Mutations in a nanobody designed against a DUF2147 domain-containing protein

The target is a DUF2147 domain-containing protein from Alphaproteobacteria.

Target sequence: MGTWLTDGGKSHVKIEPCGDKLCGAIVWLQEPNNEDGSAKLDVNNGDESLRGRPILGLGLLTNFAAKSASKWEGGRIYNPEDGKTYRSKLELVDPDTLKVSGCFLFFCKDQTWTRVQ

Starting nanobody, numbered sequentially along the chain: QVQLQESGGGLVQAGGSLKLSCTASGLTRSIEFMGWFRQIARKKREFVASINPGLRTINYLDSVKGRFIISRDDAKNTLYLQMNSLKPEDTAVYYCAALYYNPDSKSIEDIKYWGQGTQVTVSS

Structure prediction before any mutation:
């Protein structure tokens, strides 16, 4: 499905099939290391056993089921900044523009990601 | 045993103002949703205003936009609703509502914590 620059420009996410769904992982970070030179880790995760895993390579998007040629629903997006997972939808607005939603309760907020490749 | 306590309701003339408060106690972790709902007699509770810090959104019912202002004092675990330019249609019992983070929450029926409500009556 492609590689996408996230809103804010801080990462690239590669989205690809995972079984009959779509999944996505971080494949590039603008700032991959902390000030002390160590790799950025998933330190805000609510599960303490996961906090040692690197942000680079992290699975962010899971379980997106196709609803049409341009829309996927039923997915989840993980935000390492707050350690929380949100319900999510994807929409290809055009070949190079992806709308990514994060939802909690009955409220959603959209982000716009742009194609890198 | 999360408890929500509303205050600030009362009787006010049309065009007037009231400020509602809701204090949360018994929290064991941070709240992901806090908001106000209202119930006009014999109707379903309707959404009025909310703060969702994870999504970084503030949301309002269209009919109250520009008149109501929601705010929160995190140090006091207190939610406020400043209600200005009140109309008789705003007459209702106002409920504070809160929910911990749960990624599967989708609807009003998933909201676990509610206050007892405070009556707001706007006379014409």
């Amino acid at each position: 499905m492609g590689t996408w620059l996230t809103d804010g420009g801080k990462s690239h996410v590669k989205i690809e099939p995972c079984g009959d769904k779509l999944c996505g992982a971080i494949v590039w970070l603008q700032e991959p290391n902390n000030e002390d030179g160590s790799a950025k880790l998933d330190v805000n995760n609510g599960d303490e056993s996961l906090r040692g895993r690197p942000i680079l390579g992290l699975g962010l998007l899971t379980n997106f089921a196709a609803k049409s040629a341009s829309k996927w629903e039923g997915g989840r997006i993980y935000n390492p900044e707050d350690g929380k997972t949100y319900r999510s939808k994807l929409e290809l607005v055009d070949p190079d523009t992806l709308k990514v939603s994060g939802c909690f309760l009955f409220f959603c907020k959209d982000q716009t990601w742009t194609r890198v490749q | 045993q999360v408890q929500l306590q509303e205050s600030g309701g009362g009787l006010v003339q049309a065009g007037g103002s009231l400020k509602l408060s809701c204090t949360a106690s018994g929290l064991t972790r941070s709240i992901e949703f806090m908001g106000w709902f209202r119930q006009i007699a014999r109707k379903k509770r309707e959404f009025v205003a909310s703060i969702n810090p994870g999504l970084r959104t503030i949301n309002y019912l269209d009919s109250v936009k520009g008149r109501f202002i929601i705010s929160r004092d995190d140090a006091k675990n207190t939610l406020y609703l400043q209600m200005n330019s009140l109309k008789p249609e705003d007459t209702a019992v106002y409920y504070c509502a809160a929910l911990y983070y749960n990624p599967d929450s989708k609807s009003i029926e998933d909201i676990k914590y509610w206050g007892q409500g405070t009556q707001v009556t706007v006379s014409s």

All structures and effects on binding described here are computed predictions, not measurements.

1. P103R replaces a CDR3 proline whose backbone hydrogen-bonds to target Arg87. This variant is predicted to bind far less tightly than the starting design and is dropped. The model finds no reliable placement for it, so its contacts are unknown. A plausible cause is repulsion between the new arginine and target Arg76 and Arg87.

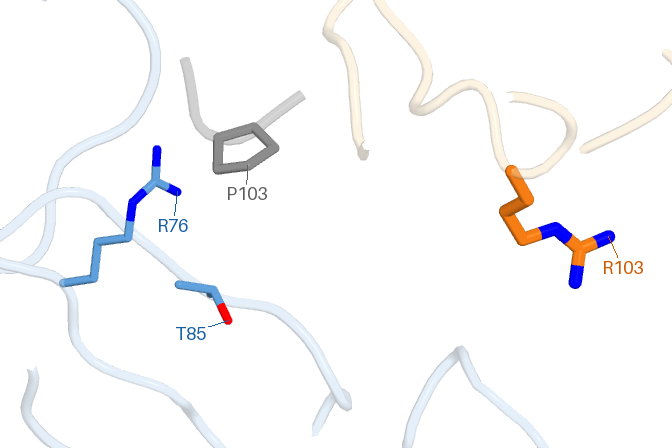
P103R overlaid on the starting pose near target Arg76 and Thr85, with the old side chain in gray, the new one in orange and target residues in blue. These views use one predicted model apiece and draw its polar contacts as dashes; the description keeps to bonds found in a majority of the models.

2. E32L replaces a CDR1 glutamate that forms a salt bridge with target Lys84 and rests against target Phe104. The predicted verdict is a large loss, and the starting design remains the best so far. The bound arrangement is too uncertain to interpret. Leucine cannot pair with the lysine's charge, which may matter at this stage of the design.

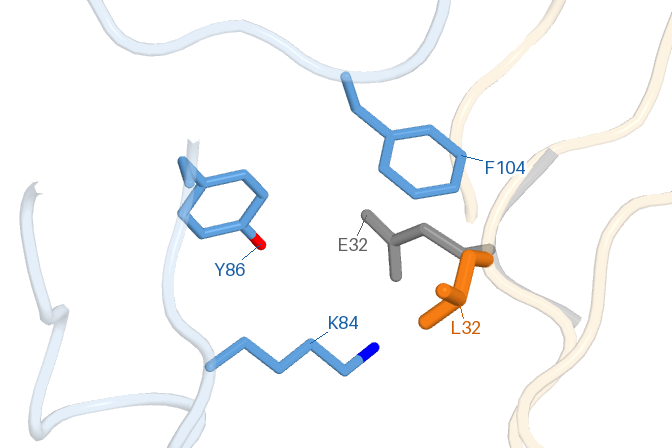
E32L overlaid on the starting pose, with target Lys84, Tyr86 and Phe104.

3. N102D/S105A alters two CDR3 residues. Asn102 only grazes target Phe104, while the backbone of Ser105 hydrogen-bonds to target Arg87 and to the backbone of target Leu105. In the model, the pair looks like an upgrade, and both mutations are carried forward. The contacts are unchanged and do not explain the gain. Added negative charge may suit this basic part of the target, but neither mutation can be credited separately.

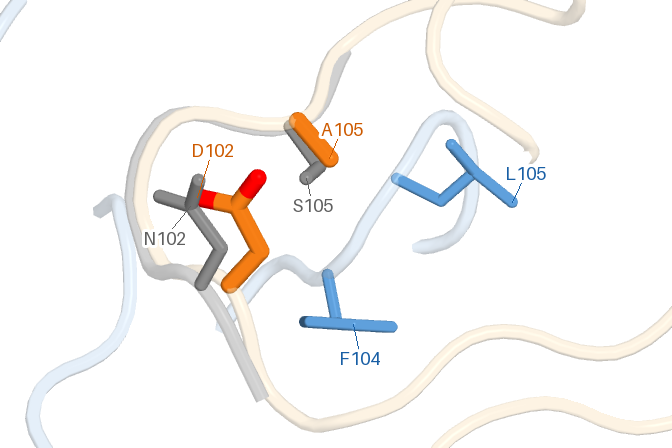
N102D/S105A with target Phe104 and Leu105.

4. N59M/D102W changes Asn59 in CDR2, which lies against target Phe107, and Asp102 in CDR3, which brushes target Phe104. The variant is expected to bind much worse than the best design so far and is discarded. Met59 still meets Phe107, Trp102 remains marginal, and binder Glu32 gains packing against target Lys84. These contacts account for little, and either mutation could be responsible.

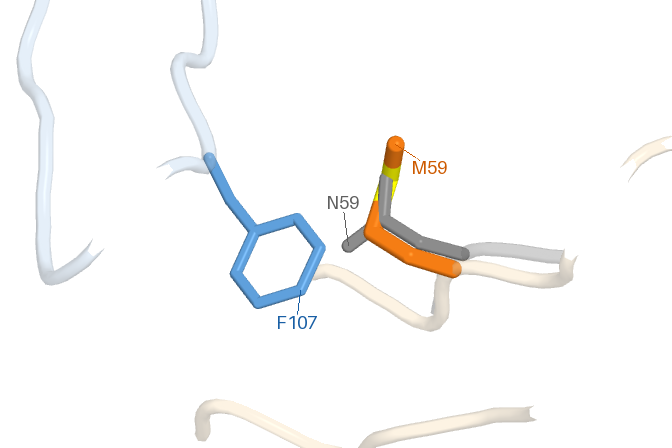
The N59M mutation with target Phe107.

5. G54V adds a branched side chain to a CDR2 glycine in faint contact with target Asp82 and Tyr86. Set against the best design so far, the variant is predicted to bind more weakly and is not kept. Val54 packs against Tyr86, and binder Leu55 reaches target Cys108 but leaves Cys103. Binder Phe33 and Leu99 both lose target Phe104, suggesting that the added contact costs hydrophobic packing elsewhere.

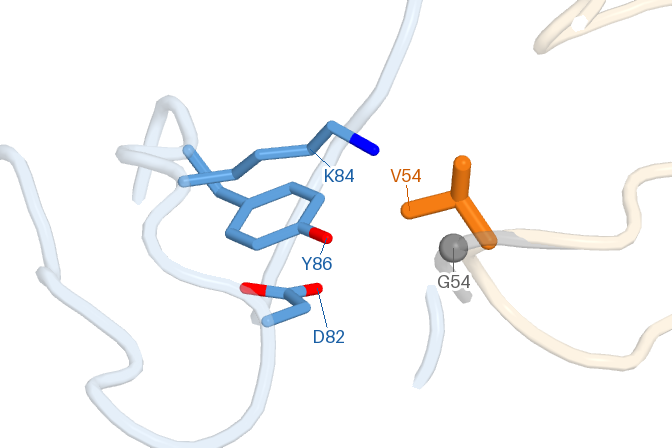
G54V with target Asp82, Lys84 and Tyr86.

6. Y101R replaces a CDR3 tyrosine that packs against target Lys84 and hydrogen-bonds to the backbone of target Thr85. This variant is computed to bind far less tightly than the best design so far, so the tyrosine stays. Arg101 makes both contacts, although binder Leu55 loses target Phe107. Exchanging an aromatic ring for a positive charge beside Lys84 is the likely penalty.

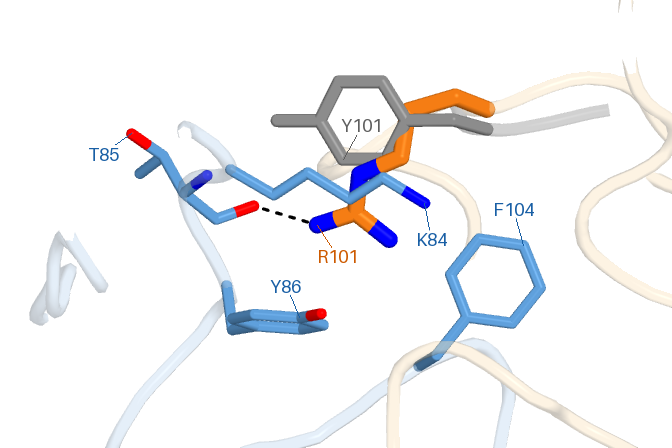
Y101R with target Lys84, Thr85, Tyr86 and Phe104.

7. P103V/I108L changes two CDR3 residues. In the best design so far, Pro103 lightly touches target Arg76, Thr85 and Arg87, and Ile108 skims target Phe106. The predicted verdict is neutral, and neither mutation is adopted. Val103 packs against target Arg76, Thr85 and Tyr86, and its backbone hydrogen-bonds to Arg87. Leu108 stays peripheral, while binder Tyr101 gains target Phe104. The added contacts bring no evident net benefit.

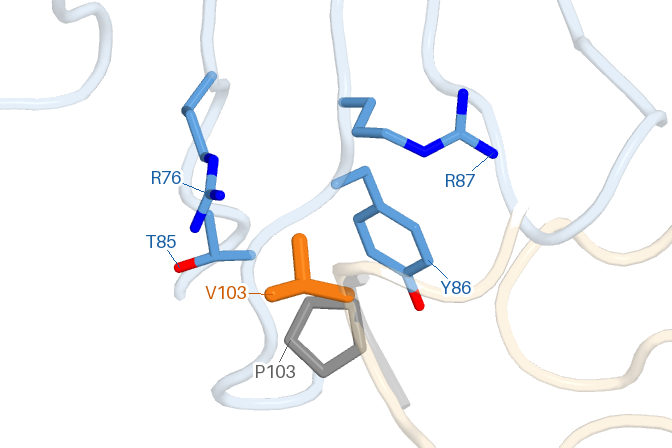
The P103V mutation with target Arg76, Thr85, Tyr86 and Arg87.

8. N52I replaces a CDR2 asparagine that makes only slight contact with target Phe104 and Phe107. The modelled result is an improvement over the best design so far, and the mutation is retained. Ile52 packs against both rings. Binder Leu55 gives up Phe107, and its backbone hydrogen bond to target Lys109 passes to binder Arg56. A branched hydrocarbon probably suits this aromatic surface better than a polar amide does.

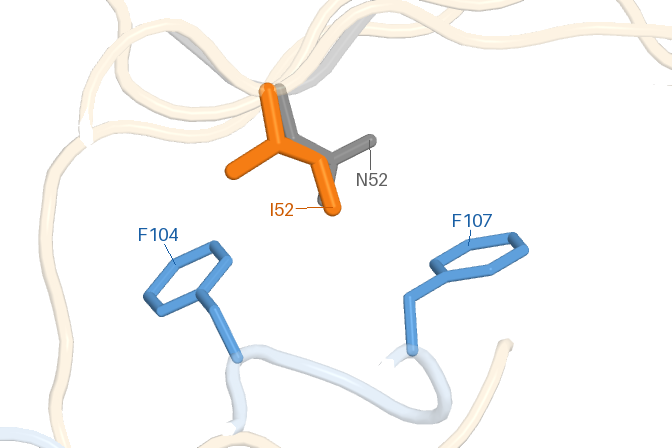
N52I with target Phe104 and Phe107.

9. G54L/R56H alters two CDR2 residues. Gly54 sits at the edge of target Asp82 and Tyr86, while Arg56 forms a salt bridge with target Glu81 and a backbone hydrogen bond to target Lys109. The variant is expected to bind about as well as the best design so far and is set aside. Leu54 packs against target Lys84, Tyr86 and Phe104 and makes a backbone hydrogen bond to Tyr86, which loses its bond to binder Glu32. His56 lacks the salt bridge and only grazes Lys109. Binder Leu55 trades target Gly102 and Cys103 for Phe107 and the Lys109 bond. Gains and losses may cancel.

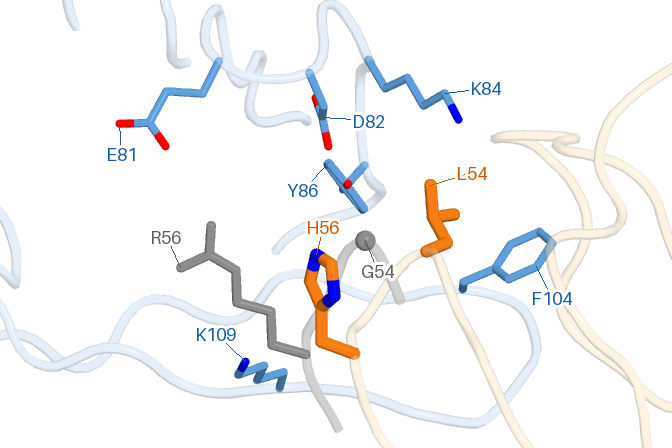
G54L/R56H with target Glu81, Asp82, Lys84, Tyr86, Phe104 and Lys109.

10. T57I replaces a CDR2 threonine that brushes target Lys109. The variant and the best design so far are predicted to bind about equally, so Thr57 stays. Ile57 packs against the lysine, whose hydrogen bond to the binder backbone returns from Arg56 to Leu55. Packing against a flexible, charged side chain probably offers little.

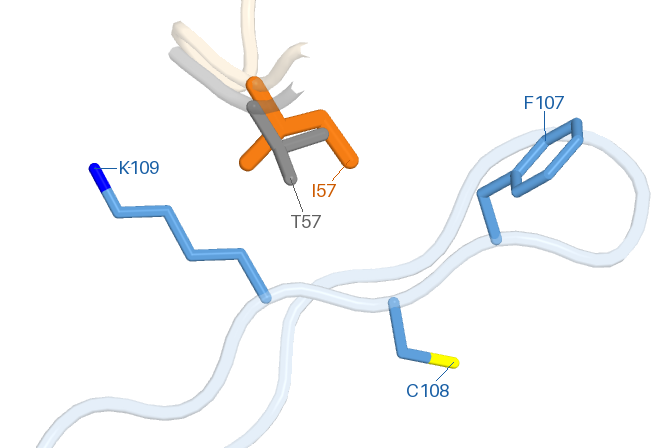
T57I with target Phe107, Cys108 and Lys109.

11. P103V, now alone, replaces the CDR3 proline lying loosely against target Arg76, Thr85 and Arg87. This variant is predicted to bind about as tightly as the best design so far and is not adopted. Val103 packs against target Arg76 and Tyr86, with a backbone hydrogen bond to Arg87. Its tolerance of valine suggests that arginine's charge or size, more than the loss of proline, hurts variant 1.

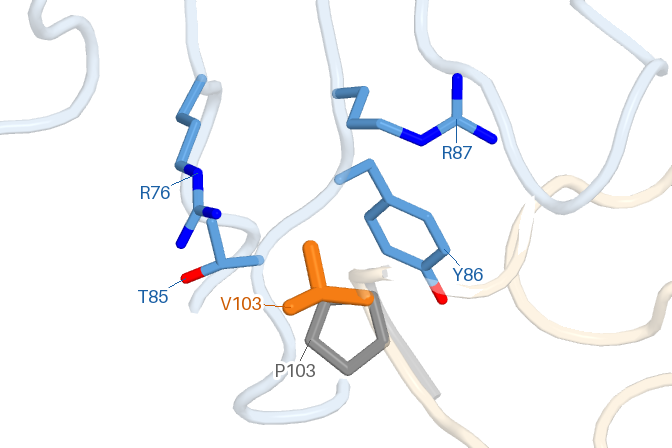
P103V with target Arg76, Thr85, Tyr86 and Arg87.

12. G54A adds a methyl group to the CDR2 glycine bordering target Asp82 and Tyr86. The computed verdict is a loss, and the best design so far stands. Ala54 packs only against Tyr86. Binder Glu32 gains packing against target Lys84 but loses its hydrogen bond to Tyr86. Binder Leu55 bonds through its backbone to target Lys109 but leaves Gly102 and Phe104. The methyl group seems to unsettle its neighbours while adding too little in return.

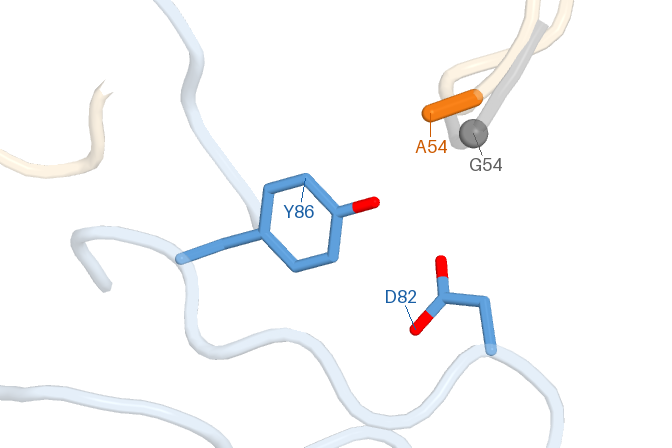
G54A with target Asp82 and Tyr86.

13. G54V is tried again, now with Ile52 present, at the CDR2 glycine that skims target Asp82 and Tyr86. In the model, it looks like an upgrade and becomes the best design so far. Val54 packs against target Lys84, Tyr86 and Phe104. Binder Leu55 gains target Phe107 and Cys108, and binder Tyr101 gains Tyr86. Binder Glu32 loses its Lys84 salt bridge and its contacts with Tyr86 and Phe104, so the bridge appears dispensable here. Only N52I separates this variant from variant 5, suggesting that Ile52 lets valine join a continuous hydrophobic patch.

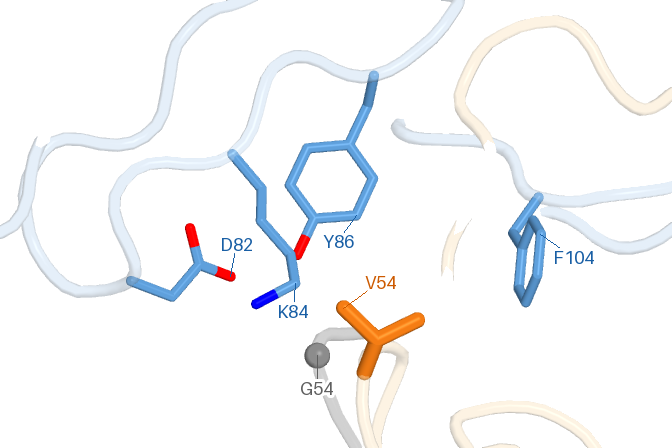
G54V with target Asp82, Lys84, Tyr86 and Phe104.

14. Y101F removes the hydroxyl from the CDR3 tyrosine, which packs against target Lys84, Tyr86 and Phe104 and hydrogen-bonds to the backbone of target Thr85. The variant is expected to bind about the same as the best design so far, and tyrosine is kept. Phe101 preserves the packing without the hydrogen bond. Together with variant 6, this suggests that the ring matters more than the bond.

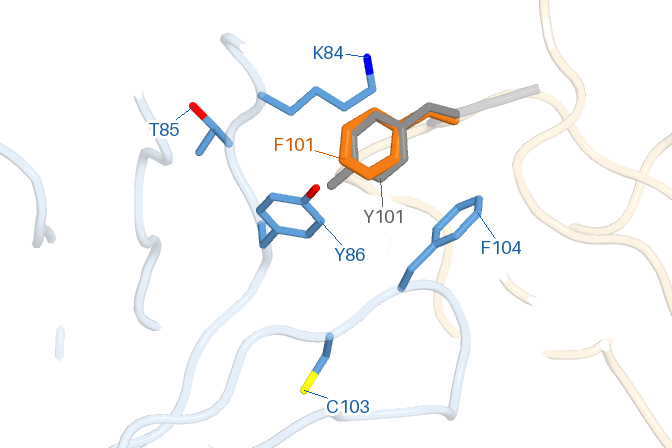
Y101F with target Lys84, Thr85, Tyr86, Cys103 and Phe104.

15. K106T shortens a CDR3 lysine that rests against target Arg87. Predicted binding is about level with the best design so far, and the mutation is not kept. Thr106 also packs against Arg87, so this contact seems to need neither lysine's length nor its charge.

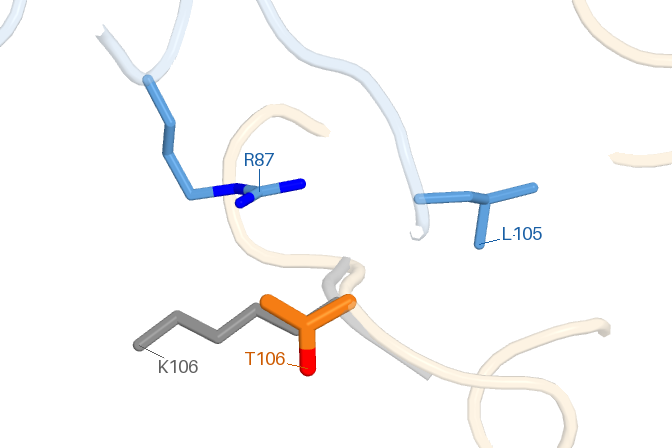
K106T with target Arg87 and Leu105.

The best design overall is variant 13, which carries N52I/G54V/N102D/S105A. It is predicted to bind far better than the starting design, and its interface is modelled with confidence.

Final sequence: QVQLQESGGGLVQAGGSLKLSCTASGLTRSIEFMGWFRQIARKKREFVASIIPVLRTINYLDSVKGRFIISRDDAKNTLYLQMNSLKPEDTAVYYCAALYYDPDAKSIEDIKYWGQGTQVTVSS

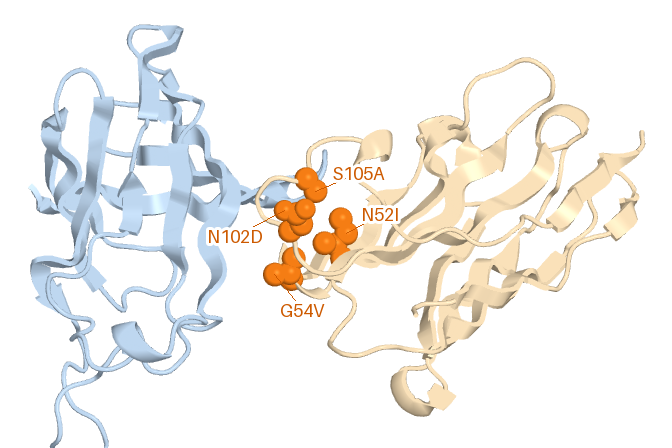
The final complex, with the target in pale blue, the binder in pale orange and side chains that differ from the start as orange spheres.

The predictions favor hydrophobic coverage of the target's Phe104, Leu105, Phe106 and Phe107, together with nearby Tyr86. Binder Phe33, Phe37, Phe47, Leu55, Leu99 and Ile111 supply much of it, though none is varied here. The model prefers isoleucine at binder position 52 and, once that is present, valine at 54. Position 101 appears to need an aromatic ring, with the hydroxyl optional. Binder Asp104 pairs with target Arg76, and the backbones of binder Leu55 and Ala105 hydrogen-bond to the target. Asp102 and Ala105 are favored as a pair, while the substitutions at binder positions 57 and 106, and valine at 103, make little difference.

The predictions argue against arginine at binder positions 101 and 103, close to the target's Arg76, Lys84 and Arg87. They also disfavor leucine at 32 in the starting design, the N59M/D102W pair, alanine at 54, and valine at 54 while Asn52 remains.